A binder for this site on a cytosolic Bacillus protein had to cover exposed hydrophobic side chains while accommodating the charged ones beside them. Phenylalanines and a methionine projected from a target helix, a loop presented leucine, proline and another phenylalanine, and lysines bordered both patches.

Target sequence: MTLGQKFKRFMSNHTETSDEHLLPELKSHYYNSTNAQVFQALEAMLFGHASYQVTSVSAERGEISANITMPKKAFLVATVISIRPFETAVDFNVTTETALPTDFGYSEKTVFSLYDELDKQLPRIDRS

The starting design, a three-helix minibinder of 73 residues: DDDEEREELFDKMFRKFKKGESMKEYKEIFKEFLDLLKESFGVSDEEVEDVLDGGSDSIEDFLKELKKELEKQ

Here is the predicted structure of the unmutated complex.
């Protein structure tokens, strides 16, 4: 990832993860766990966090939405996708509630924090 | 449109950072960037401060990383 691309990434108000993300730290995390196990861990994490207000839960879609209330308001969508019975990915999509075109890294820091916590709860697979 | 204006603003600021040599200069350029954001997007000082509070650790880390990368040249 070039320095110019890193600068433009920092200057956004939205962060999402994917397998194809240019930044290695924002590529999807995978776990040696079933869809149900990962979804349950994600649900417990989001409901247990004082700064998060879960707004929607759909086990059928593998999706949880939440409002982030502090330090800055944002909206989170978390998605659980199983490739195989014990190979399950989580993706995050965080959008900061602001009229500014940048959140100065807030949404990205939020994604890193969510993955750091989830990696402690679940057996992460290295897909490199 | 608004996306093109945003990209031009970010490209302008990136070029200014590339010419900077110290953390003092980077912080001054960043303050100029905040002023441009307020003018360009019509947001209040309060809105900018609210977003800065959310992203404060990332801003310092970003400026330090940027300086480190530019010192490699």
């Amino acid at each position: 990832m070039t320095l110019g691309q890193k600068f433009k990434r920092f200057m956004s108000n939205h962060t999402e993860t994917s397998d194809e993300h240019l930044l290695p730290e924002l590529k999807s995390h995978y776990y040696n766990s079933t869809n149900a196990q990962v979804f349950q861990a994600l649900e417990a994490m989001l409901f247990g966090h004082a700064s998060y207000q879960v707004t929607s839960v759909s086990a059928e879609r593998g999706e949880i939405s939440a409002n982030i209330t502090m330090p800055k308001k944002a909206f989170l969508v978390a998605t659980v996708i199983s490739i195989r019975p014990f190979e399950t990915a989580v993706d995050f999509n965080v959008t900061t509630e602001t009229a500014l075109p940048t959140d100065f890294g807030y949404s990205e820091k939020t994604v890193f924090s969510l993955y750091d916590e989830l990696d402690k709860q679940l057996p992460r697979i290295d897909r490199s | 449109d608004d996306d093109e204006e945003r990209e031009e603003l970010f490209d302008k600021m990136f070029r200014k950072f590339k010419k900077g040599e110290s953390m003092k200069e980077y912080k001054e350029i960043f303050k100029e960037f905040l002023d441009l954001l307020k003018e360009s997007f019509g947001v209040s000082d309060e809105e900018v401060e609210d977003v800065l509070d959310g992203g404060s650790d990332s801003i310092e880390d970003f400026l330090k990383e940027l300086k480190k990368e530019l010192e490699k040249q």

All structures were computed, and every statement about binding is a prediction drawn from a modelled interface rather than a measurement. A script chose the substitutions, and each mutant was built from and compared with the best design so far, called the template.

## Mutant 1: V48F/E65M

Both substitutions fell in binder helix 3, where Val48 rested against target Leu100 and Glu65 had no stable partner. Predicted affinity was essentially unchanged, and the template was kept. Phe48 still met Leu100 and Met65 reached target Lys6, but binder Asp11 lost its salt bridge to target Lys8. Gains and losses may have cancelled.

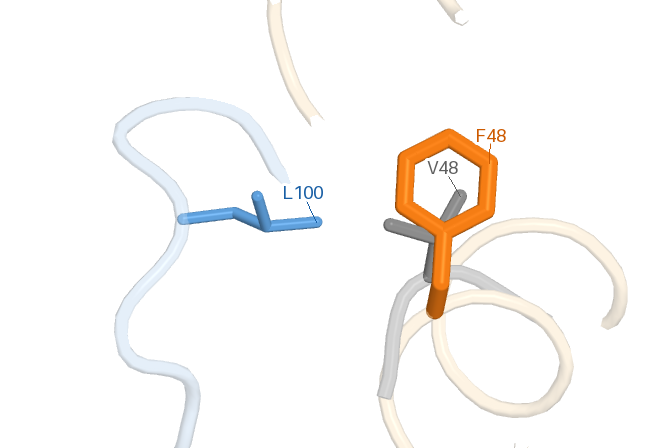
V48F beside target Leu100, with the old side chain in gray, the new one in orange and target residues in blue. Each close-up shows one of several predicted models, with close polar atoms joined by dashes; only those that persist from model to model count as bonds in the text.

## Mutant 2: F14R/G54W

Phe14 in binder helix 1 covered target Leu3, Gly4 and Phe7, while Gly54 in helix 3 grazed target Pro71, Lys72 and Tyr106. The predicted effect was negative. Trp54 lay against target Lys72, Asp103 and Tyr106, but Arg14 only brushed Leu3. The new packing probably failed to make up for uncovering the hydrophobic helix.

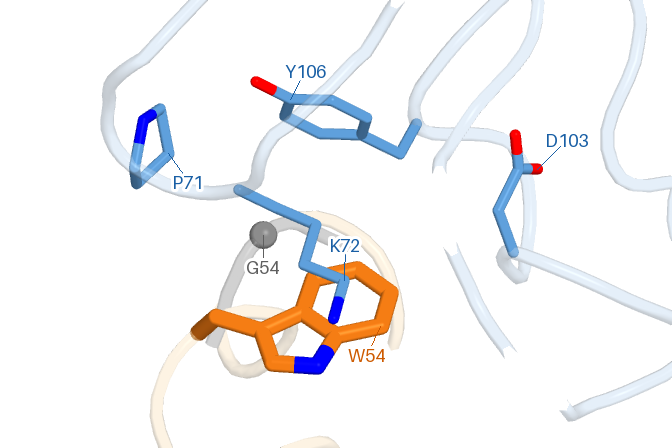
G54W with target Pro71, Lys72, Asp103 and Tyr106.

## Mutant 3: F41Y/E47D/S58F

Binder Phe41, in helix 2, touched target Pro101. In helix 3, Glu47 formed a salt bridge with target Lys72 and a hydrogen bond with Thr98, and Ser58 skimmed target Phe10 and Phe104. Predicted affinity was lower. The complex could not be modelled reliably, so contacts offered no explanation, although the shorter aspartate may have fallen short of the glutamate's partners.

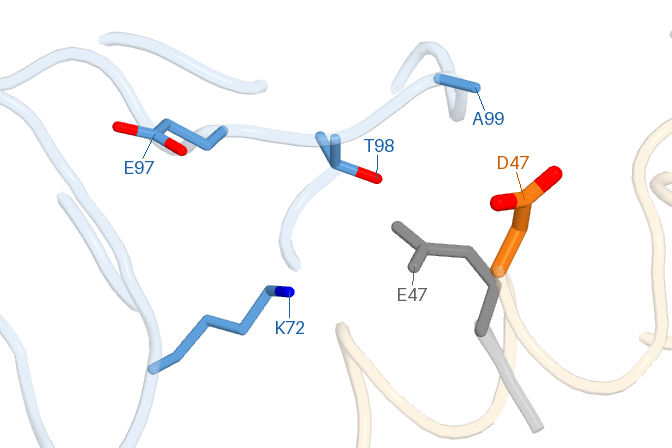
E47D with target Lys72, Glu97, Thr98 and Ala99.

## Mutant 4: V51I/L66F

In binder helix 3, Val51 sat against target Leu100, Asp103 and Phe104, whereas Leu66 made no lasting contact. This pair lowered predicted affinity. Ile51 additionally reached target Lys72 and Thr98, and Phe66 met target Leu3 and Phe7, while binder Asp11 lost its salt bridge. More contact was therefore no guarantee of a better fit, perhaps because the larger side chains crowded the interface.

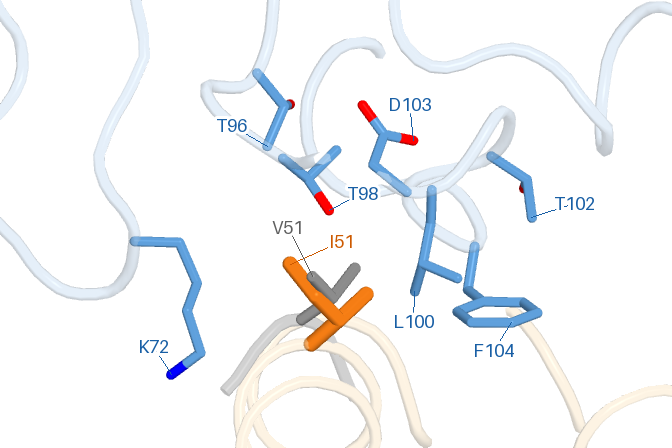
V51I among target Lys72, Thr98, Leu100, Asp103 and Phe104.

## Mutant 5: F30K/E69M

Phe30 in binder helix 2 contacted target Phe104, and Glu69 in helix 3 leaned on target Leu3. Predicted affinity was far lower, and no dependable binding arrangement emerged. A charge placed against the Phe104 ring was a plausible cause, since burying lysine strips it of water, but the substitutions were not tested separately.

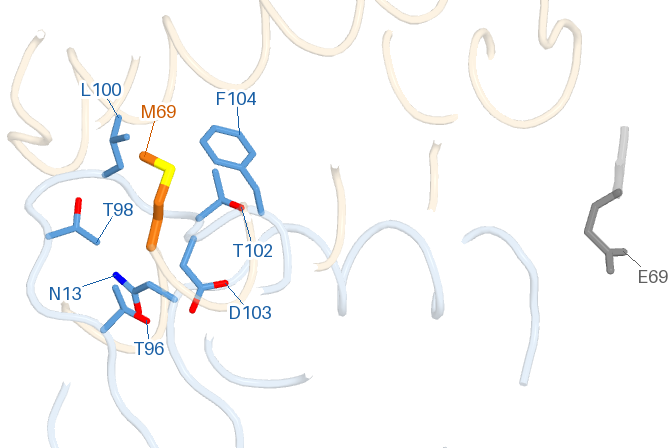
E69M laid onto the template's pose, with target residues including Asn13, Leu100 and Phe104.

## Mutant 6: L37F/L66R/E69F

Leu37 in binder helix 2 fitted against target Leu100, Pro101 and Phe104. Binder Leu66 had no steady partner, and Glu69 touched target Leu3. The predicted effect was strongly negative, with the binder's placement uncertain. A rigid ring may have fitted the loop poorly, or Arg66 may have been unwelcome near the lysine-bearing target helix.

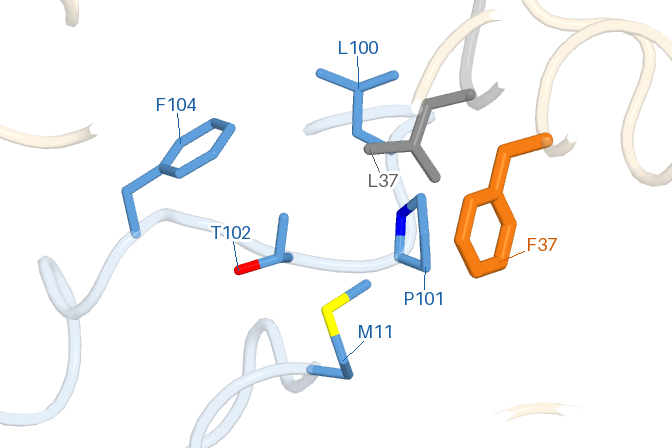
L37F with target Met11, Leu100, Pro101, Thr102 and Phe104.

## Mutant 7: M13F/G55S

Met13 in binder helix 1 only grazed target Phe7, and Gly55 in helix 3 made light contact with target Asp103, Phe104 and Tyr106. Predicted affinity was higher, and this mutant became the template.

Phe13 met the ring of target Phe10. Ser55 settled against Phe104 and Tyr106, and its backbone hydrogen-bonded to target Lys109. Snugger packing at either position may have outweighed the loss of the salt bridges from binder Glu7 and Asp11 to target Lys8, as exposed ion pairs often contribute little.

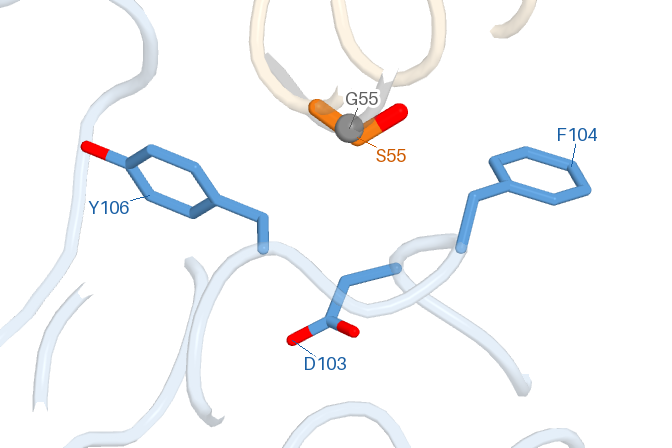
G55S with target Asp103, Phe104 and Tyr106.

## Mutant 8: D3K/F10Y/E47A

In binder helix 1, Asp3 had no regular contact, while Phe10 spanned target Phe10, Met11, Pro101 and Thr102. Binder Glu47 still bonded to target Lys72 and Thr98. Together the substitutions gave much lower predicted affinity. No trustworthy pose was found. Removing the glutamate's polar bonds may have contributed, but its share could not be separated from the other changes.

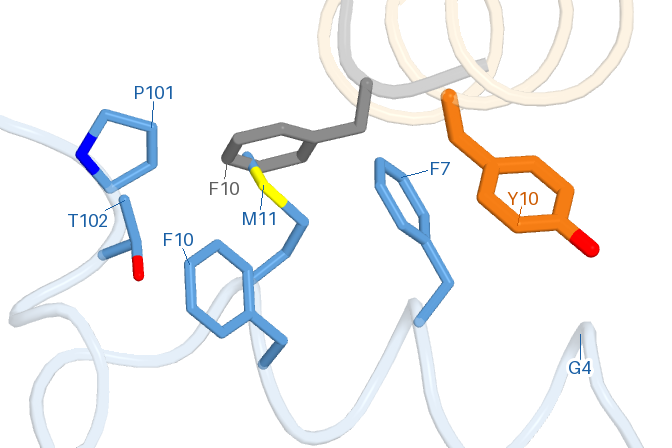
Binder F10Y with target Phe7, Phe10, Met11, Pro101 and Thr102.

## Mutant 9: E7D/F10Y/L63F

Binder Phe10 again started against the target's helix and loop. Binder Glu7 brushed target Met11, and Leu63 in helix 3 had no persistent contact. The predicted effect was positive, and all three substitutions were carried forward.

The binder shifted, with Tyr10 lying against target Phe7, Lys8 and Met11 and hydrogen-bonding to the backbone of Gly4. Binder Ser55 traded its Lys109 bond for one to the backbone of target Asp103. Tyrosine's combination of ring and hydroxyl plausibly suited this surface, though Asp7 and Phe63, neither in steady contact, could have helped indirectly. F10Y had now fared differently in different company.

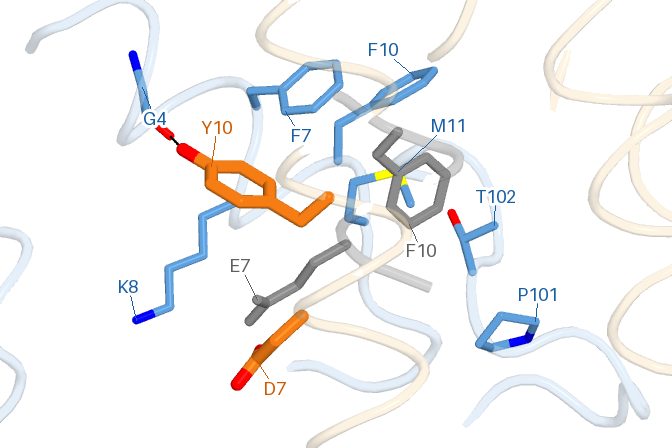
F10Y and E7D with target residues including Gly4, Phe7, Lys8 and Met11.

## Mutant 10: L9I/E47R/L52Y

Leu9 in binder helix 1 skimmed target Met11. In helix 3, Glu47 hydrogen-bonded to target Thr98 and the Ala99 backbone, and Leu52 adjoined target Phe104. Predicted affinity dropped sharply, and the model gave no reliable pose. Arginine near target Lys72 might have been repelled, and tyrosine might have been too large beside Phe104.

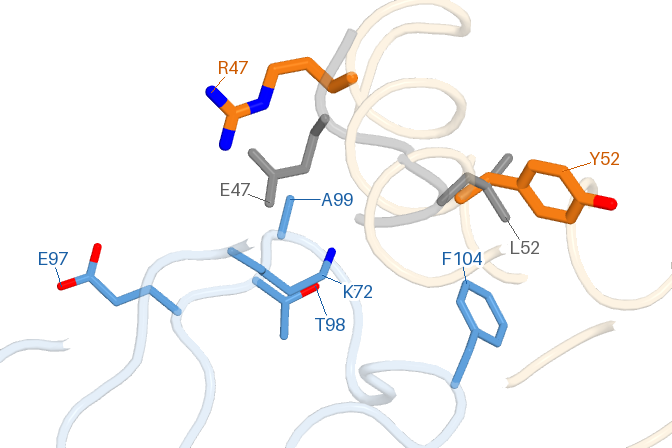
E47R and L52Y with target Lys72, Glu97, Thr98, Ala99 and Phe104.

## Mutant 11: Y10E/G54W

Binder Tyr10 engaged target Gly4, Phe7, Lys8 and Met11, while Gly54 lay lightly against target Pro71, Lys72 and Tyr106. The result was a large negative predicted effect. The new contacts could not be assigned with confidence. As in mutant 2, Trp54 came with the exchange of an aromatic residue for a charged one, which probably cost packing and obscured the tryptophan's own effect.

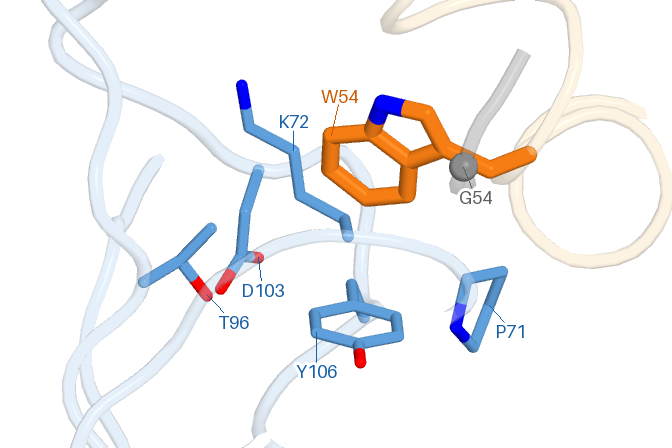
G54W with target Pro71, Lys72, Thr96, Asp103 and Tyr106.

## Mutant 12: L37H/G54F

Binder Leu37 now covered target Pro101, Thr102 and Phe104, and Gly54 kept its glancing contacts around target Lys72. Predicted affinity came out far lower, without a well-defined complex. Polar histidine may have been a poor match for the hydrophobic loop, and a ring at position 54 may have added strain.

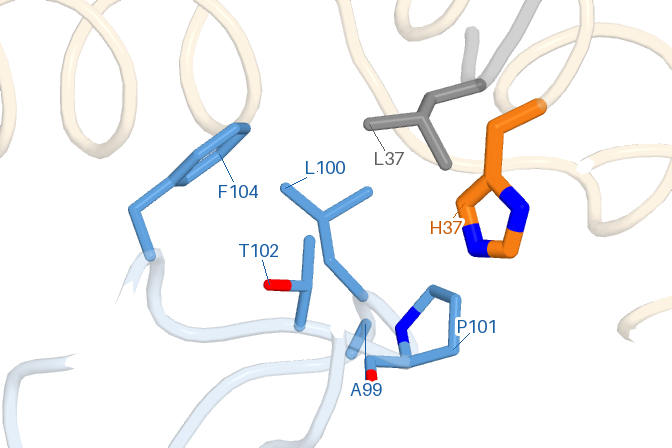
L37H with target Ala99, Leu100, Pro101, Thr102 and Phe104.

## Mutant 13: Y10D/E47D

Aspartate replaced both binder Tyr10, which lay along the target helix at Phe7 and Met11, and binder Glu47, which bonded to target Thr98 and Ala99. The predicted effect was strongly negative. Asp10 scarcely reached Phe7 and Met11, Asp47 only grazed target Leu100, and binder Val51 lost its packing with Leu100. Aspartate seemed too short to take over either role.

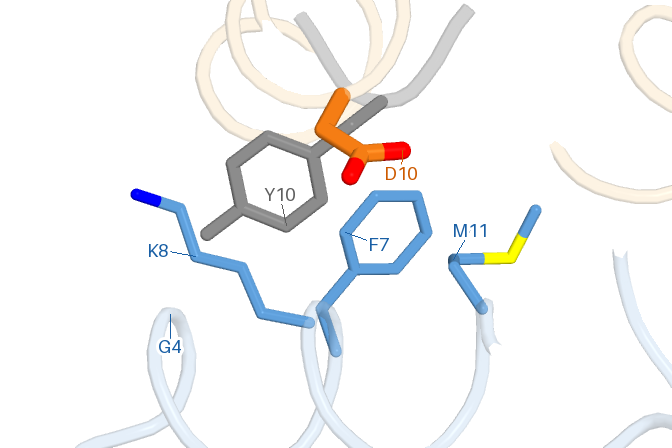
Y10D with target Gly4, Phe7, Lys8 and Met11.

## Mutant 14: L34A/L52Y

Leu34 in binder helix 2 and Leu52 in helix 3 both pressed against target Phe104. Replacing them left predicted affinity much lower. Ala34 made no stable contact, and Tyr52, despite its size, hardly met the ring. The pocket around Phe104 apparently depended on the shape of one or both leucines.

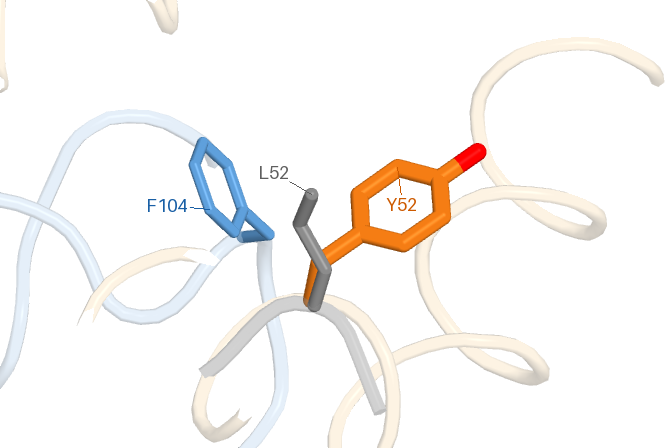
L52Y beside target Phe104.

## Mutant 15: F17L/L36E

Phe17 in binder helix 1 touched target Phe7, and Leu36 in helix 2 had no consistent target contact. Predicted affinity rose, making this the new template. Leu17 kept the Phe7 contact, Glu36 stayed off the interface, and binder Tyr10 gained a hydrogen bond to the backbone of target Met11. However, binder Leu37 and Glu69 lost their packing with target Phe104 and Leu3, respectively. These mixed changes did not clearly explain the gain.

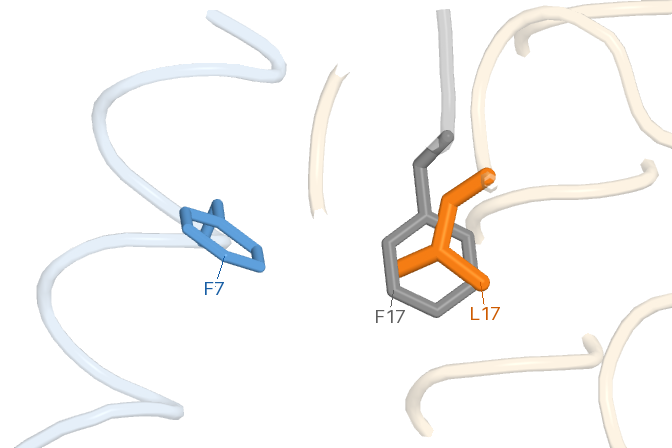
F17L beside target Phe7.

## Mutant 16: M23L/E47A

Met23 in binder helix 2 had no steady partner, and Glu47 by now only brushed target Ala99. The predicted effect was negative. Contacts at both positions stayed as they were, but binder Tyr10 lost its Met11 hydrogen bond, and binder Leu37 and Val43 lost their packing with target Pro101 and Ala99, respectively. Either substitution may have altered how the binder sat.

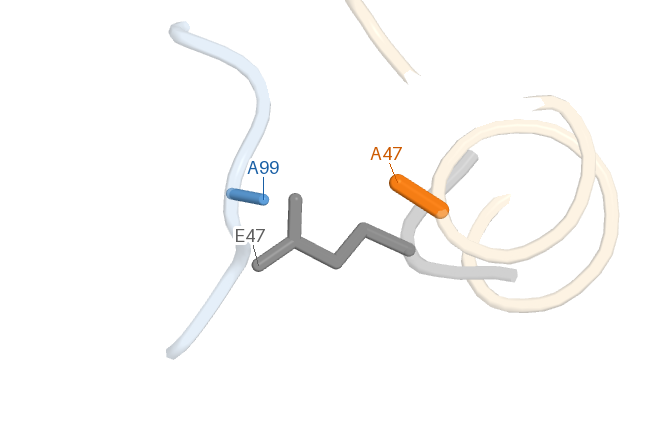
E47A beside target Ala99.

## Mutant 17: Y10K/F14D/I59K

Binder Tyr10 engaged target Met11, Phe14 covered target Leu3, Gly4 and Phe7, and Ile59 in helix 3 bridged target Phe10 and Phe104. Predicted affinity was far lower, and the binder could not be placed reliably. Charged groups facing these nonpolar surfaces probably sacrificed both packing and hydration.

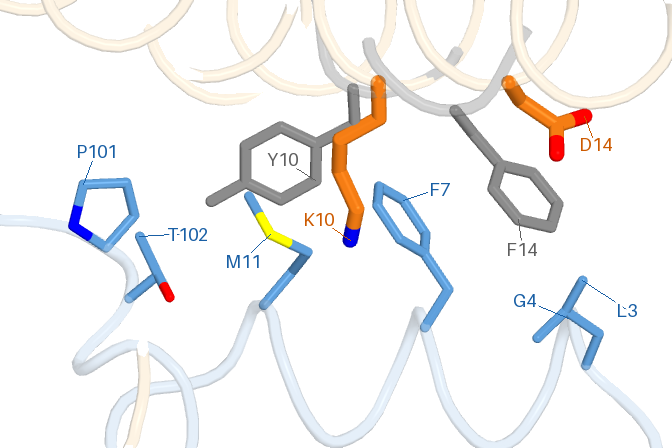
Y10K and F14D laid onto the template's pose, with target residues including Leu3, Gly4, Phe7 and Met11.

## Mutant 18: V51N/E65P

In binder helix 3, Val51 contacted target Leu100, Asp103 and Phe104, and Glu65 now formed a salt bridge with target Lys6. A steep fall in predicted affinity followed. Asn51 hydrogen-bonded to target Lys72, Thr98 and the Thr102 backbone, but binder Asp50 lost its salt bridge to Lys72, and Pro65 hardly reached Lys6. The new bonds may only have replaced bonds to water, while proline probably disturbed the helix.

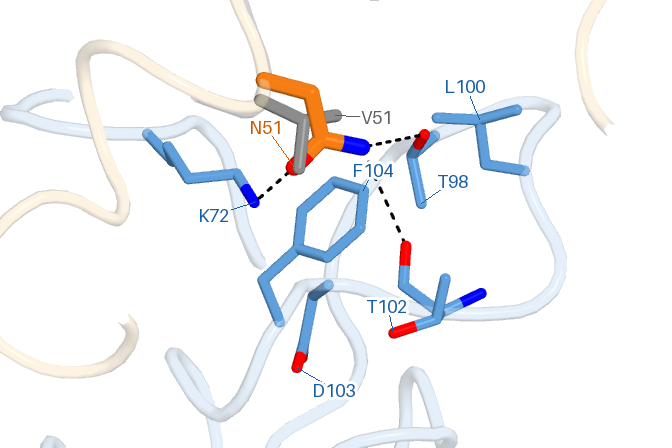
V51N with target Lys72, Thr98, Leu100, Thr102, Asp103 and Phe104.

## The resulting design and its lessons

The best design was mutant 15, which carried E7D/F10Y/M13F/F17L/L36E/G55S/L63F and had far higher predicted affinity than the starting design.

Its sequence: DDDEERDELYDKFFRKLKKGESMKEYKEIFKEFLDELKESFGVSDEEVEDVLDGSSDSIEDFFKELKKELEKQ

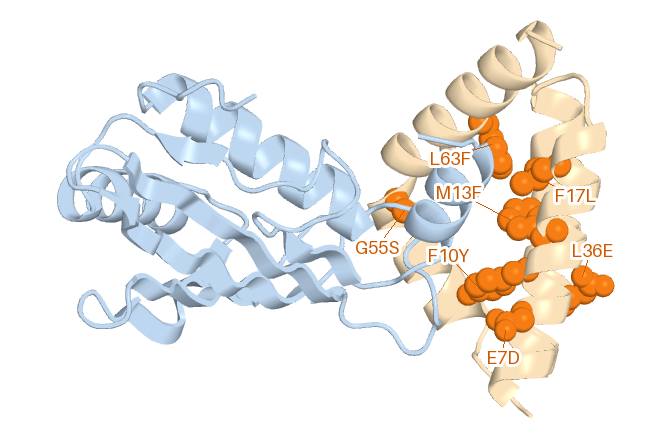
The whole final complex, with the target in pale blue, the binder in pale orange and the side chains that differ from the start as orange spheres.

The predictions favored close hydrophobic cover of both target patches. Over the helix bearing target Leu3, Phe7, Phe10 and Met11, the binder used aromatic Tyr10, Phe13, Phe14 and Phe62, supported by Leu17 and Leu66, with the tyrosine also bonding to the target backbone. At the loop, binder Phe30, Phe33, Leu34, Val51, Leu52, Ile59 and the small Ser55 surrounded target Phe104. Binder Leu37, Phe41, Val43 and Val48 covered the stretch from target Ala99 to Pro101.

At the rim, the favored design paired binder Asp50, Asp61 and Glu65 with target Lys72, Lys109 and Lys6, respectively, while salt bridges to target Lys8 appeared dispensable. Binder Glu47 seemed worth keeping despite its faint final contact, because every mutant that replaced it had lower predicted affinity.

No substitution was tested alone, so the cautions were inferences too. The predictions disfavored mutants with charges at binder positions 10, 14, 30 or 59, rings at 37, 52 or 54, a shortened Leu34, a replaced Val51, or proline in helix 3. They favored well-fitted nonpolar side chains over the target's hydrophobic patches and acidic ones at the edge.